Client: The target is 3-hydroxyacyl-ACP dehydratase from Vibrio taketomensis: MIRQLPLVTQVTRDEQICTLSMLIQPTLKYFRGHFDEFPILPGVVQLDWALHYAQDVFEQSFELCGMEVVKYQCPISPNTELLLELVWYRELNKLSFRYFDSQVSYSQGKVKLK

The starting antibody Fv, numbered sequentially along each chain (H: heavy, L: light, target residues unprefixed), is: VH: QVQLQQSRAELARPGASVKMSCKASGYSITLFNLQWVKQRPGQALEWIGYIFPARGTSKNNQKFKDKATLTADKSSSTAYMQLSSLTSDDSAVYYCARIGYNDGYWGQGTTLTVSS VL: DIVLTQSPAILSVTPGDSVSLSCRASQSVRDYLHWYQQRSHESPRLLITYASDQASGIPSRFSGNGSGTDFTLNINSVETEDFGMYFCQQISRVPLTFGGGTKLEIK

Structure prediction before any mutation:
């Protein structure tokens, strides 16, 4: 399956936390076939991107074995500029992710890794 | 288009403080870290730190921990650096920069002269 | 702190020459290294990100390679506007240190 990705514009690394600045471009295939007036980035894509970038920035192959808490509080629309925050809790085999900007928390979750 | 406009040159006496600004346009400063860099005449670039407004955090080079304080005002889209307890060693050009994955944007620099 | 040692300190060339500038890190920075150009009386200009990725708007004669501790900036067929200072910066660990620079000057 061919993954399409957002436009990453900056990566900020702070030891345990990696934050990616992104533009969610309207040309992504995930916006096709939705309601024409309200295209929304699917939650499964948000999770897929979080795992993809975590493997990239932490240089580690991750296998998801469970979800503890996943919340989708606000929809992510085309042309949204936002941050993806990733925290890898090595000792607990968990990954935390959060999509947000200065005013909105879009989604967040914590997943269990093998 | 992204632009970083820095405040005017400063002249200060030893022991004083100055606060210089870096106004961002063409993007939201809340979504990016912004680095501050020092350059004495004819010398290399020296990293001071960055401000990351989205997280409300800054990271300073330990060398500048008691010298430089980095802040940002989201409503005016402006980052600030305050230099305290000035000495002649602080005389330099100071740059702000947004350095990303494919793009780098630098301010024009603010010259600080500290003279007794 | 990670120390970046650039060599040579000064490189004198004739326009049309091809050159390589070195940046060596005191410990591995993987590919987390940027290159900058600074002409006299100008702000720095981003050339290369992540050791080898050409920044937007940069001429193709500039290329970078390396990983770990040894990095190279290549300038193929130097043009007159290329004379000035070149700096590397590591972005692996705070403080995000710069090298001491290489001055590219006309022979």
């Amino acid at each position: 399956m061919i993954r399409q990705l957002p436009l990453v514009t900056q990566v900020t690394r702070d030891e345990q936390i990696c934050t990616l600045s992104m533009l969610i471009q309207p040309t992504l295939k995930y916006f096709r076939g939705h309601f024409d007036e309200f295209p929304i980035l699917p939650g499964v894509v948000q999770l897929d991107w979080a795992l993809h970038y975590a493997q990239d920035v932490f240089e580690q192959s991750f296998e998801l074995c469970g979800m503890e808490v996943v919340k989708y509080q606000c929809p992510i629309s085309p042309n949204t500029e936002l941050l993806l925050e990733l925290v890898w809790y090595r000792e607990l085999n968990k990954l935390s992710f959060r999509y947000f900007d200065s005013q909105v928390s879009y989604s967040q979750g914590k997943v269990k890794l093998k | 288009q992204v632009q970083l406009q820095q405040s005017r040159a400063e002249l200060a006496r030893p022991g004083a403080s100055v606060k210089m600004s870096c106004k961002a346009s063409g993007y939201s400063i809340t979504l990016f870290n912004l680095q501050w860099v020092k350059q004495r005449p004819g010398q290399a670039l020296e990293w001071i730190g960055y401000i990351f407004p989205a997280r409300g955090t800054s990271k300073n080079n330990q060398k500048f921990k008691d010298k430089a304080t980095l802040t940002a005002d989201k409503s005016s889209s402006t980052a600030y650096m305050q230099l305290s307890s000035l000495t002649s060693d602080d005389s330099a050009v100071y740059y702000c920069a947004r350095i990303g994955y494919n793009d780098g944007y630098w301010g024009q620099g603010t010259t600080l002269t500290v003279s007794s | 702190d990670i120390v970046l040692t650039q060599s040579p300190a000064i490189l004198s060339v004739t326009p049309g020459d091809s050159v390589s500038l070195s940046c060596r890190a005191s410990q591995s920075v993987r590919d987390y290294l940027h290159w900058y150009q600074q002409r006299s009386h100008e702000s720095p200009r981003l050339l290369i990100t992540y050791a080898s990725d050409q920044a937007s708007g940069i001429p193709s004669r500039f290329s970078g390679n390396g990983s770990g501790t040894d990095f190279t900036l290549n300038i193929n067929s130097v043009e007159t506007e290329d004379f000035g200072m070149y700096f590397c910066q590591q972005i692996s660990r705070v403080p995000l240190t710069f090298g001491g620079g290489t001055k590219l000057e006309i022979k």

Consultant: Every structure, gain, loss and tie discussed here is computed rather than measured.

Client: L:Asp31 has no steady target contact. Is L:D31K predicted to improve on the starting design?

Consultant: Yes, and it becomes the running best. The lysine forms a salt bridge with Asp56, so reversing the charge probably suits this acidic neighbor.

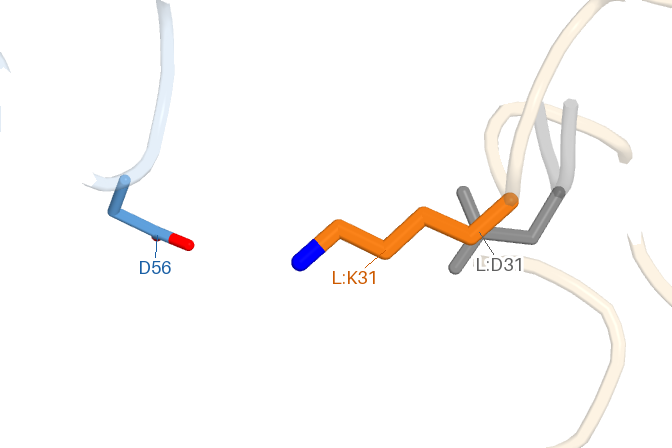
L:D31K beside Asp56, with the old side chain gray, the new one orange and target residues blue. The close-ups each come from a single predicted structure, whose polar contacts are dashed; a bond that most other predictions lack is treated as absent in the text.

Client: H:Asn33 hydrogen-bonds to Gln10 and Thr12. What is the expected affinity change for H:N33E?

Consultant: A large decrease. No reliable binding pose emerges, but a longer, charged side chain plausibly disrupts those hydrogen bonds.

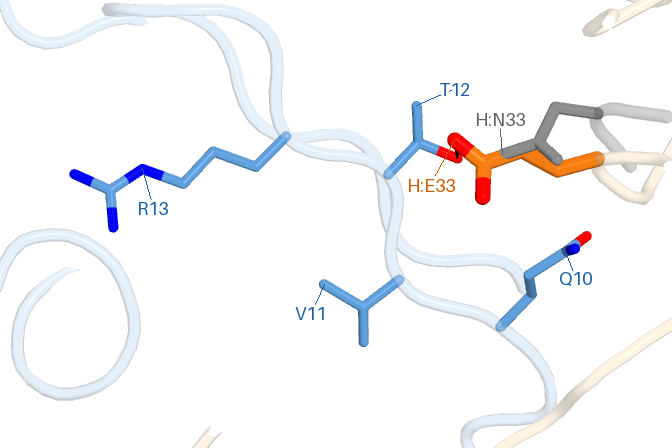
H:N33E with target Gln10, Val11, Thr12 and Arg13.

Client: H:Arg98 only grazes Gln10, as L:Ile91 does Arg13. Should H:R98Y/L:I91W bind worse than the running best?

Consultant: Yes, far worse by prediction, and its placement is uncertain. Bulky rings might crowd the loops, though neither edit can be blamed individually.

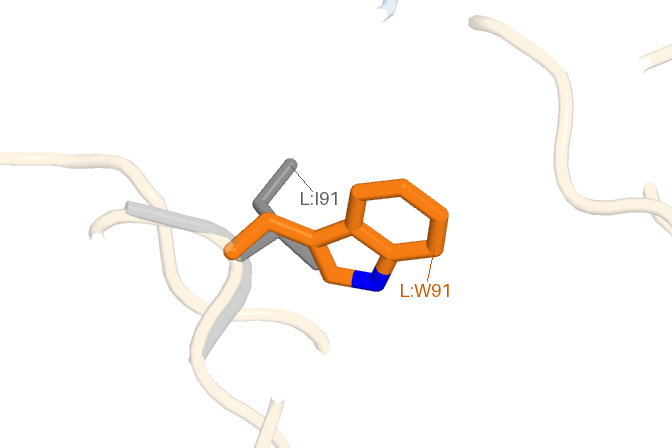
L:I91W laid onto the earlier design's pose, with no target residue near enough to draw.

Client: L:Tyr32 lies against Arg13 and hydrogen-bonds to it. True or false: L:Y32H changes predicted binding very little.

Consultant: False; modelled binding deteriorates sharply. Histidine keeps no stable contact, probably because it lacks tyrosine's reach and broad face for holding an arginine.

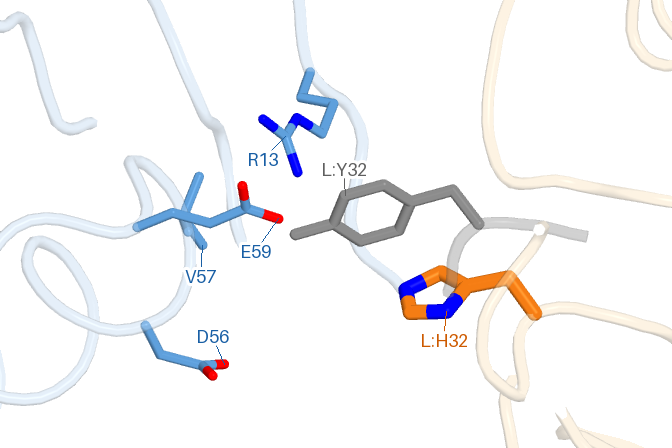
L:Y32H with target Arg13, Asp56, Val57 and Glu59.

Client: Returning to H:Asn33 and its bonds to Gln10 and Thr12, is H:N33I predicted to gain affinity?

Consultant: No, predicted affinity falls steeply, without a trustworthy pose. Isoleucine's side chain cannot hydrogen-bond. Since glutamate also loses, the site seems to need a compact, neutral, polar group.

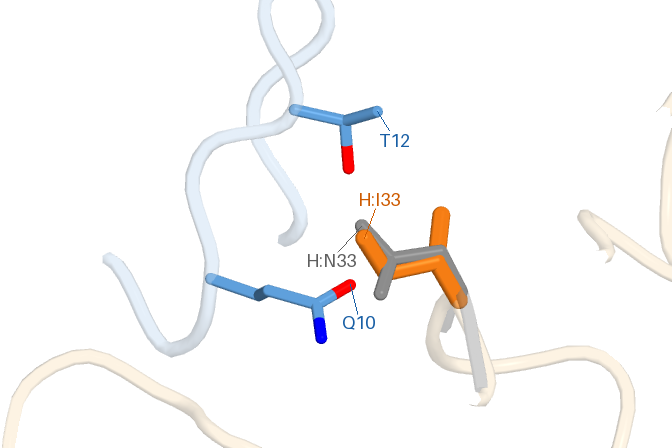
H:N33I laid onto the earlier design's pose, with target Gln10 and Thr12.

Client: H:Tyr101 touches Val8, Thr9 and Val11, pairing backbones with Thr9, while L:Ser92 hardly reaches Arg13. Is H:Y101V/L:S92N predicted to be an improvement?

Consultant: Yes, and both edits carry forward. Valine keeps the backbone bond and rests against Val8, Thr9 and Gln10, while asparagine hydrogen-bonds to Arg13. Elsewhere, L:Arg30 gains a bond to Val57's backbone, H:Arg55 shifts from Ile17 to Thr19, and H:Leu31 leaves Leu82. Valine's preference for strand geometry or asparagine's extra reach could help; their contributions are not separated.

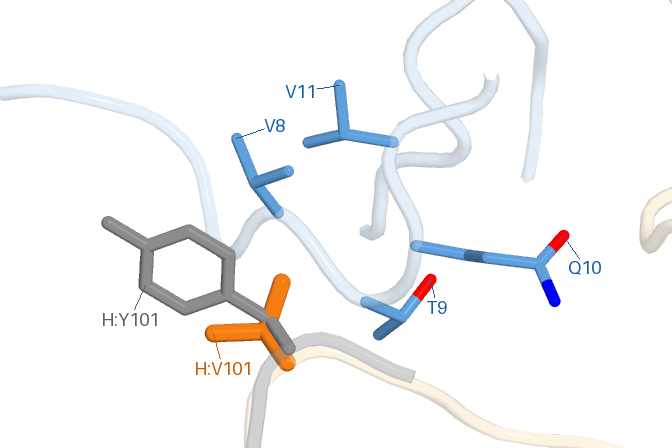
H:Y101V with target Val8, Thr9, Gln10 and Val11.

Client: H:Phe32 covers Thr9, Gln10 and Ser21, and H:Arg98 skims Gln10. What affinity change is expected for H:F32L/H:R98A?

Consultant: A large decrease. Leucine only brushes Gln10, and alanine makes no lasting contact. Losing the ring's coverage is a likely cause, though removing arginine may also unsettle the antibody.

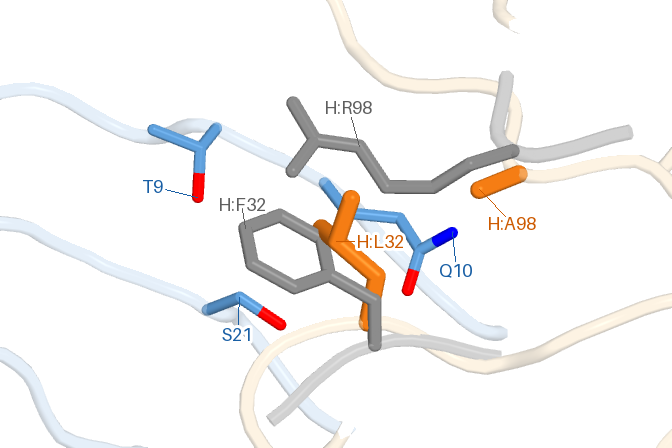
H:F32L/H:R98A with target Thr9, Gln10 and Ser21.

Client: H:Arg55 touches Thr19 and forms a salt bridge with Glu85; H:Thr57 has no steady partner. Should H:R55P/H:T57R bind worse than the running best?

Consultant: No, it is predicted to bind better and becomes the running best. H:Arg57 takes over the Glu85 bridge and hydrogen-bonds to Thr19, while proline settles against Leu83 and Phe100. Together they apparently add hydrophobic packing without sacrificing the charge pair.

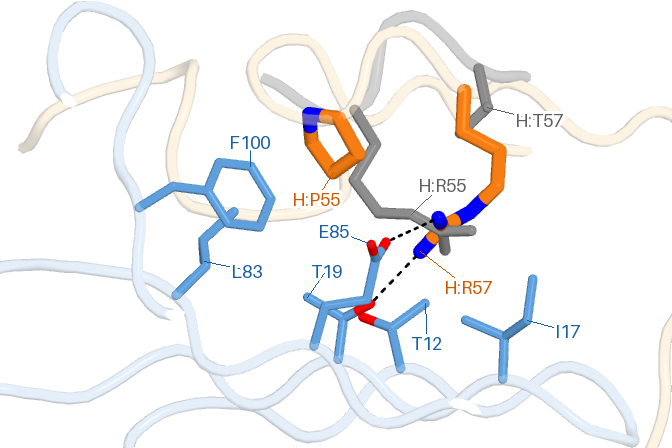
H:R55P/H:T57R with target Thr12, Ile17, Thr19, Leu83, Glu85 and Phe100.

Client: H:Leu31 contacts Glu81, Leu83 and Asp101, and its backbone bonds to Ser21. H:Lys59 forms a salt bridge with Asp14. True or false: H:L31Y/H:K59H changes predicted binding very little.

Consultant: False; computed binding weakens. Tyrosine keeps leucine's partners except Leu83, and histidine offers Asp14 a hydrogen bond in place of the bridge. H:Tyr50 also bonds to Asp14, but packing against Ser21 and Ser102 is lost. Poorer hydrophobic fit, weaker charge pairing or both could be responsible.

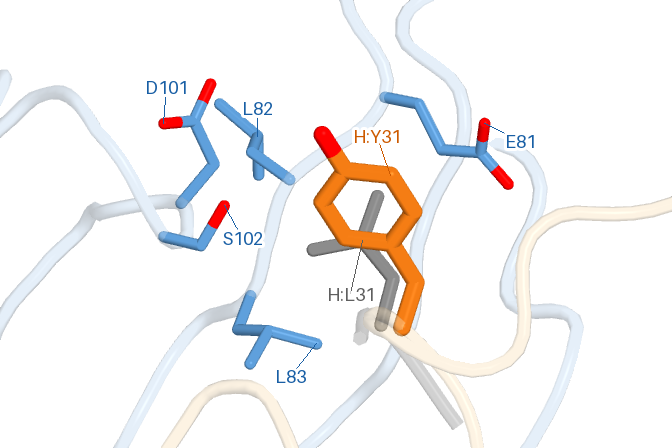
H:L31Y with target Glu81, Leu82, Leu83, Asp101 and Ser102.

Client: H:Phe52 spans Thr12, Thr19 and Leu83. Is H:F52I a predicted gain in affinity?

Consultant: No, a predicted loss. Isoleucine retains the threonines, but both it and H:Pro55 miss Leu83. New contacts elsewhere, including light-chain packing on Asp14 and Glu15, apparently cannot replace the ring's reach.

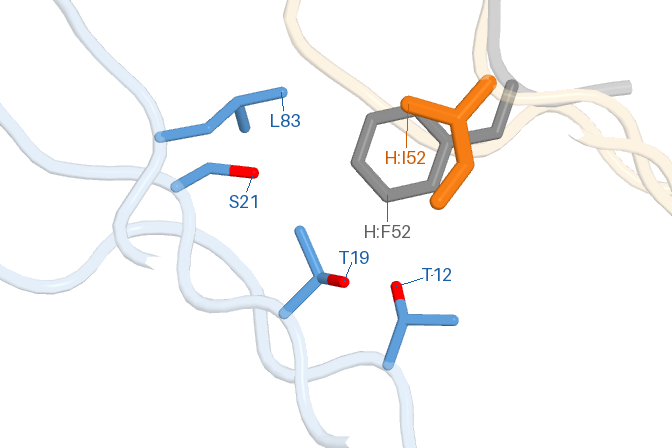
H:F52I with target Thr12, Thr19, Ser21 and Leu83.

Client: L:Tyr50 scarcely meets Val11. Is L:Y50W predicted to beat the running best?

Consultant: No, they are roughly equal, so tyrosine stays. Tryptophan does lean on Val11; the contacts do not explain why that brings no benefit.

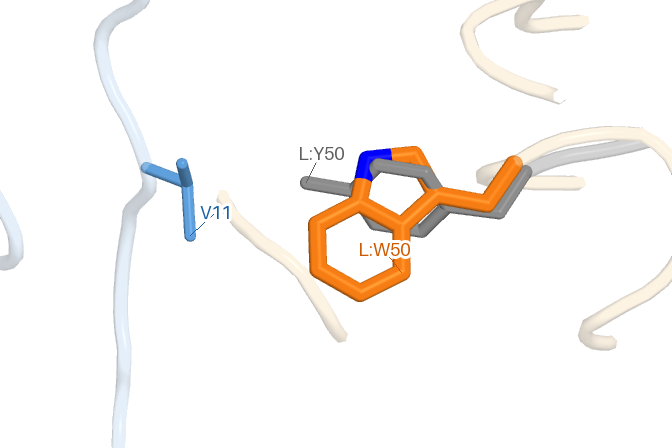
L:Y50W with target Val11.

Client: H:Phe52 rests on Thr12, Thr19 and Leu83, and H:Ala54 on Ser102. How is affinity expected to change with H:F52Q/H:A54N?

Consultant: It is expected to decrease. Glutamine touches Thr12 and hydrogen-bonds to Thr19 but misses Leu83. Asparagine meets Phe100, while H:Pro55 loses Leu83 and Phe100, and H:Leu31 loses Asp101. As with isoleucine, uncovering Leu83 looks costly, although H:A54N may contribute.

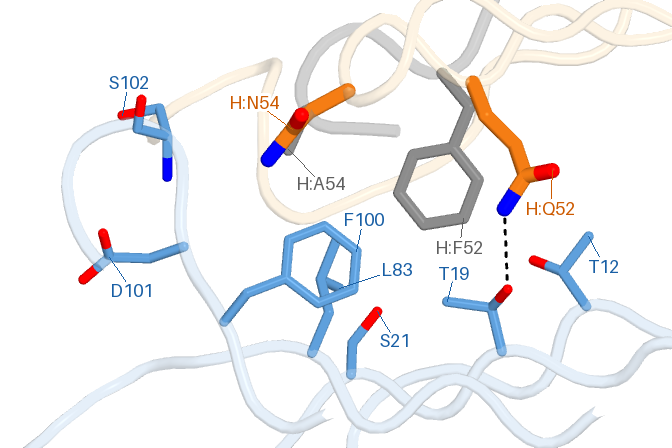
H:F52Q/H:A54N with target Thr12, Thr19, Ser21, Leu83, Phe100, Asp101 and Ser102.

Client: H:Leu31 sits against Glu81, Leu83 and Asp101. Should H:L31A bind worse than the running best?

Consultant: Yes, the prediction is worse. Alanine preserves the backbone bond to Ser21 but none of that packing, suggesting that leucine's side chain matters in itself.

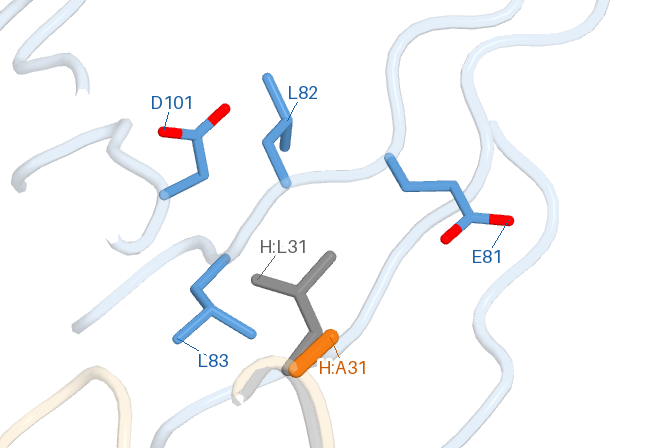
H:L31A with target Glu81, Leu82, Leu83 and Asp101.

Client: H:Ile99 hydrogen-bonds to Gln10 through its backbone. True or false: H:I99V changes predicted binding very little.

Consultant: True, and the running best stays. Valine makes the same bond, which presumably has no need of isoleucine's extra carbon.

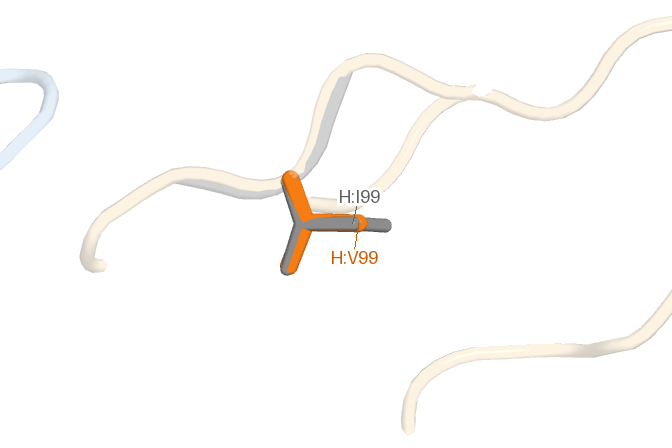
H:I99V, with no target residue near enough to draw.

Client: H:Tyr50 presses against Thr12. Is H:Y50L expected to raise affinity?

Consultant: No, predicted affinity drops greatly. Leucine hardly reaches Thr12. Although L:Val94 picks up Asp14, H:Leu31 and H:Phe52 lose Leu83, and H:Leu31 also loses Asp101. The tyrosine may therefore brace the wider interface.

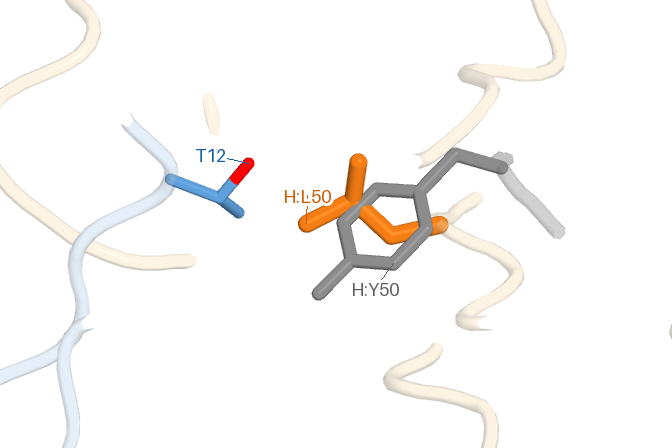
H:Y50L with target Thr12.

Client: With H:Tyr50 on Thr12 and H:Arg98 just brushing Gln10, is H:Y50N/H:R98E a predicted improvement?

Consultant: No, a large step backward, with no dependable pose to interpret. Removing the ring may hurt as it does with leucine, and the charge reversal could add to that.

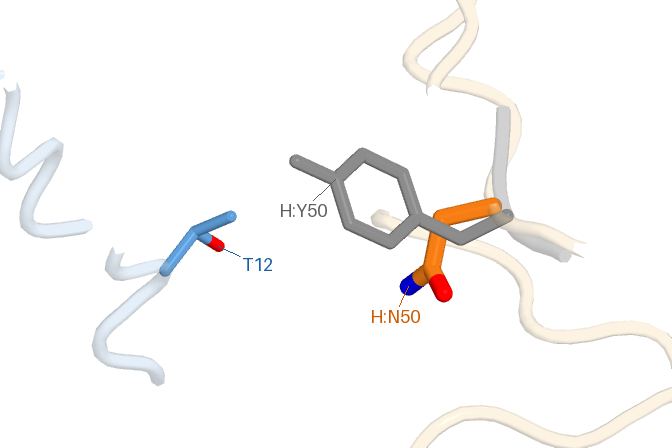
H:Y50N laid onto the earlier design's pose, with target Thr12.

Client: Which variant is best overall?

Consultant: The one carrying H:R55P/H:T57R/H:Y101V/L:D31K/L:S92N, which has a confidently modelled interface and is predicted to bind far better than the start: VH: QVQLQQSRAELARPGASVKMSCKASGYSITLFNLQWVKQRPGQALEWIGYIFPAPGRSKNNQKFKDKATLTADKSSSTAYMQLSSLTSDDSAVYYCARIGVNDGYWGQGTTLTVSS VL: DIVLTQSPAILSVTPGDSVSLSCRASQSVRKYLHWYQQRSHESPRLLITYASDQASGIPSRFSGNGSGTDFTLNINSVETEDFGMYFCQQINRVPLTFGGGTKLEIK

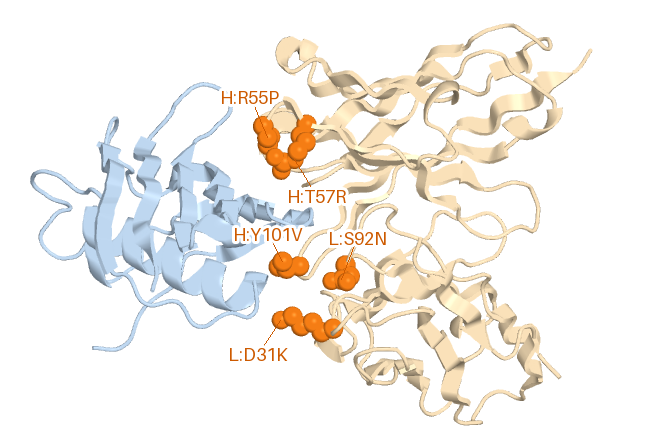
The final complex, with the target pale blue, the binder pale orange and side chains that differ from the start as orange spheres.

Client: What does this target want from a binder?

Consultant: Along the strand from Val8 to Thr12, the predictions favor backbone hydrogen bonds from H:Asn33, H:Ile99 and H:Val101, with a small neutral amide at the first and valine sufficient at the others. They favor aromatic rings at H:Phe32, H:Tyr50 and H:Phe52, and hydrophobic cover over Leu83 from H:Leu31, H:Phe52 and H:Pro55.

Around that core, they favor positive side chains facing target acids: L:Lys31 with Asp56, H:Arg57 with Glu85 and probably H:Lys59 with Asp14. Arg13 is held by L:Tyr32's ring and hydrogen bond, joined by L:Asn92.

The predictions argue against trading those rings for smaller side chains, putting an acidic or hydrophobic residue in place of H:Asn33, or exposing Leu83. Keeping H:Arg98 also seems prudent, since every variant replacing it fares far worse, although always alongside another edit.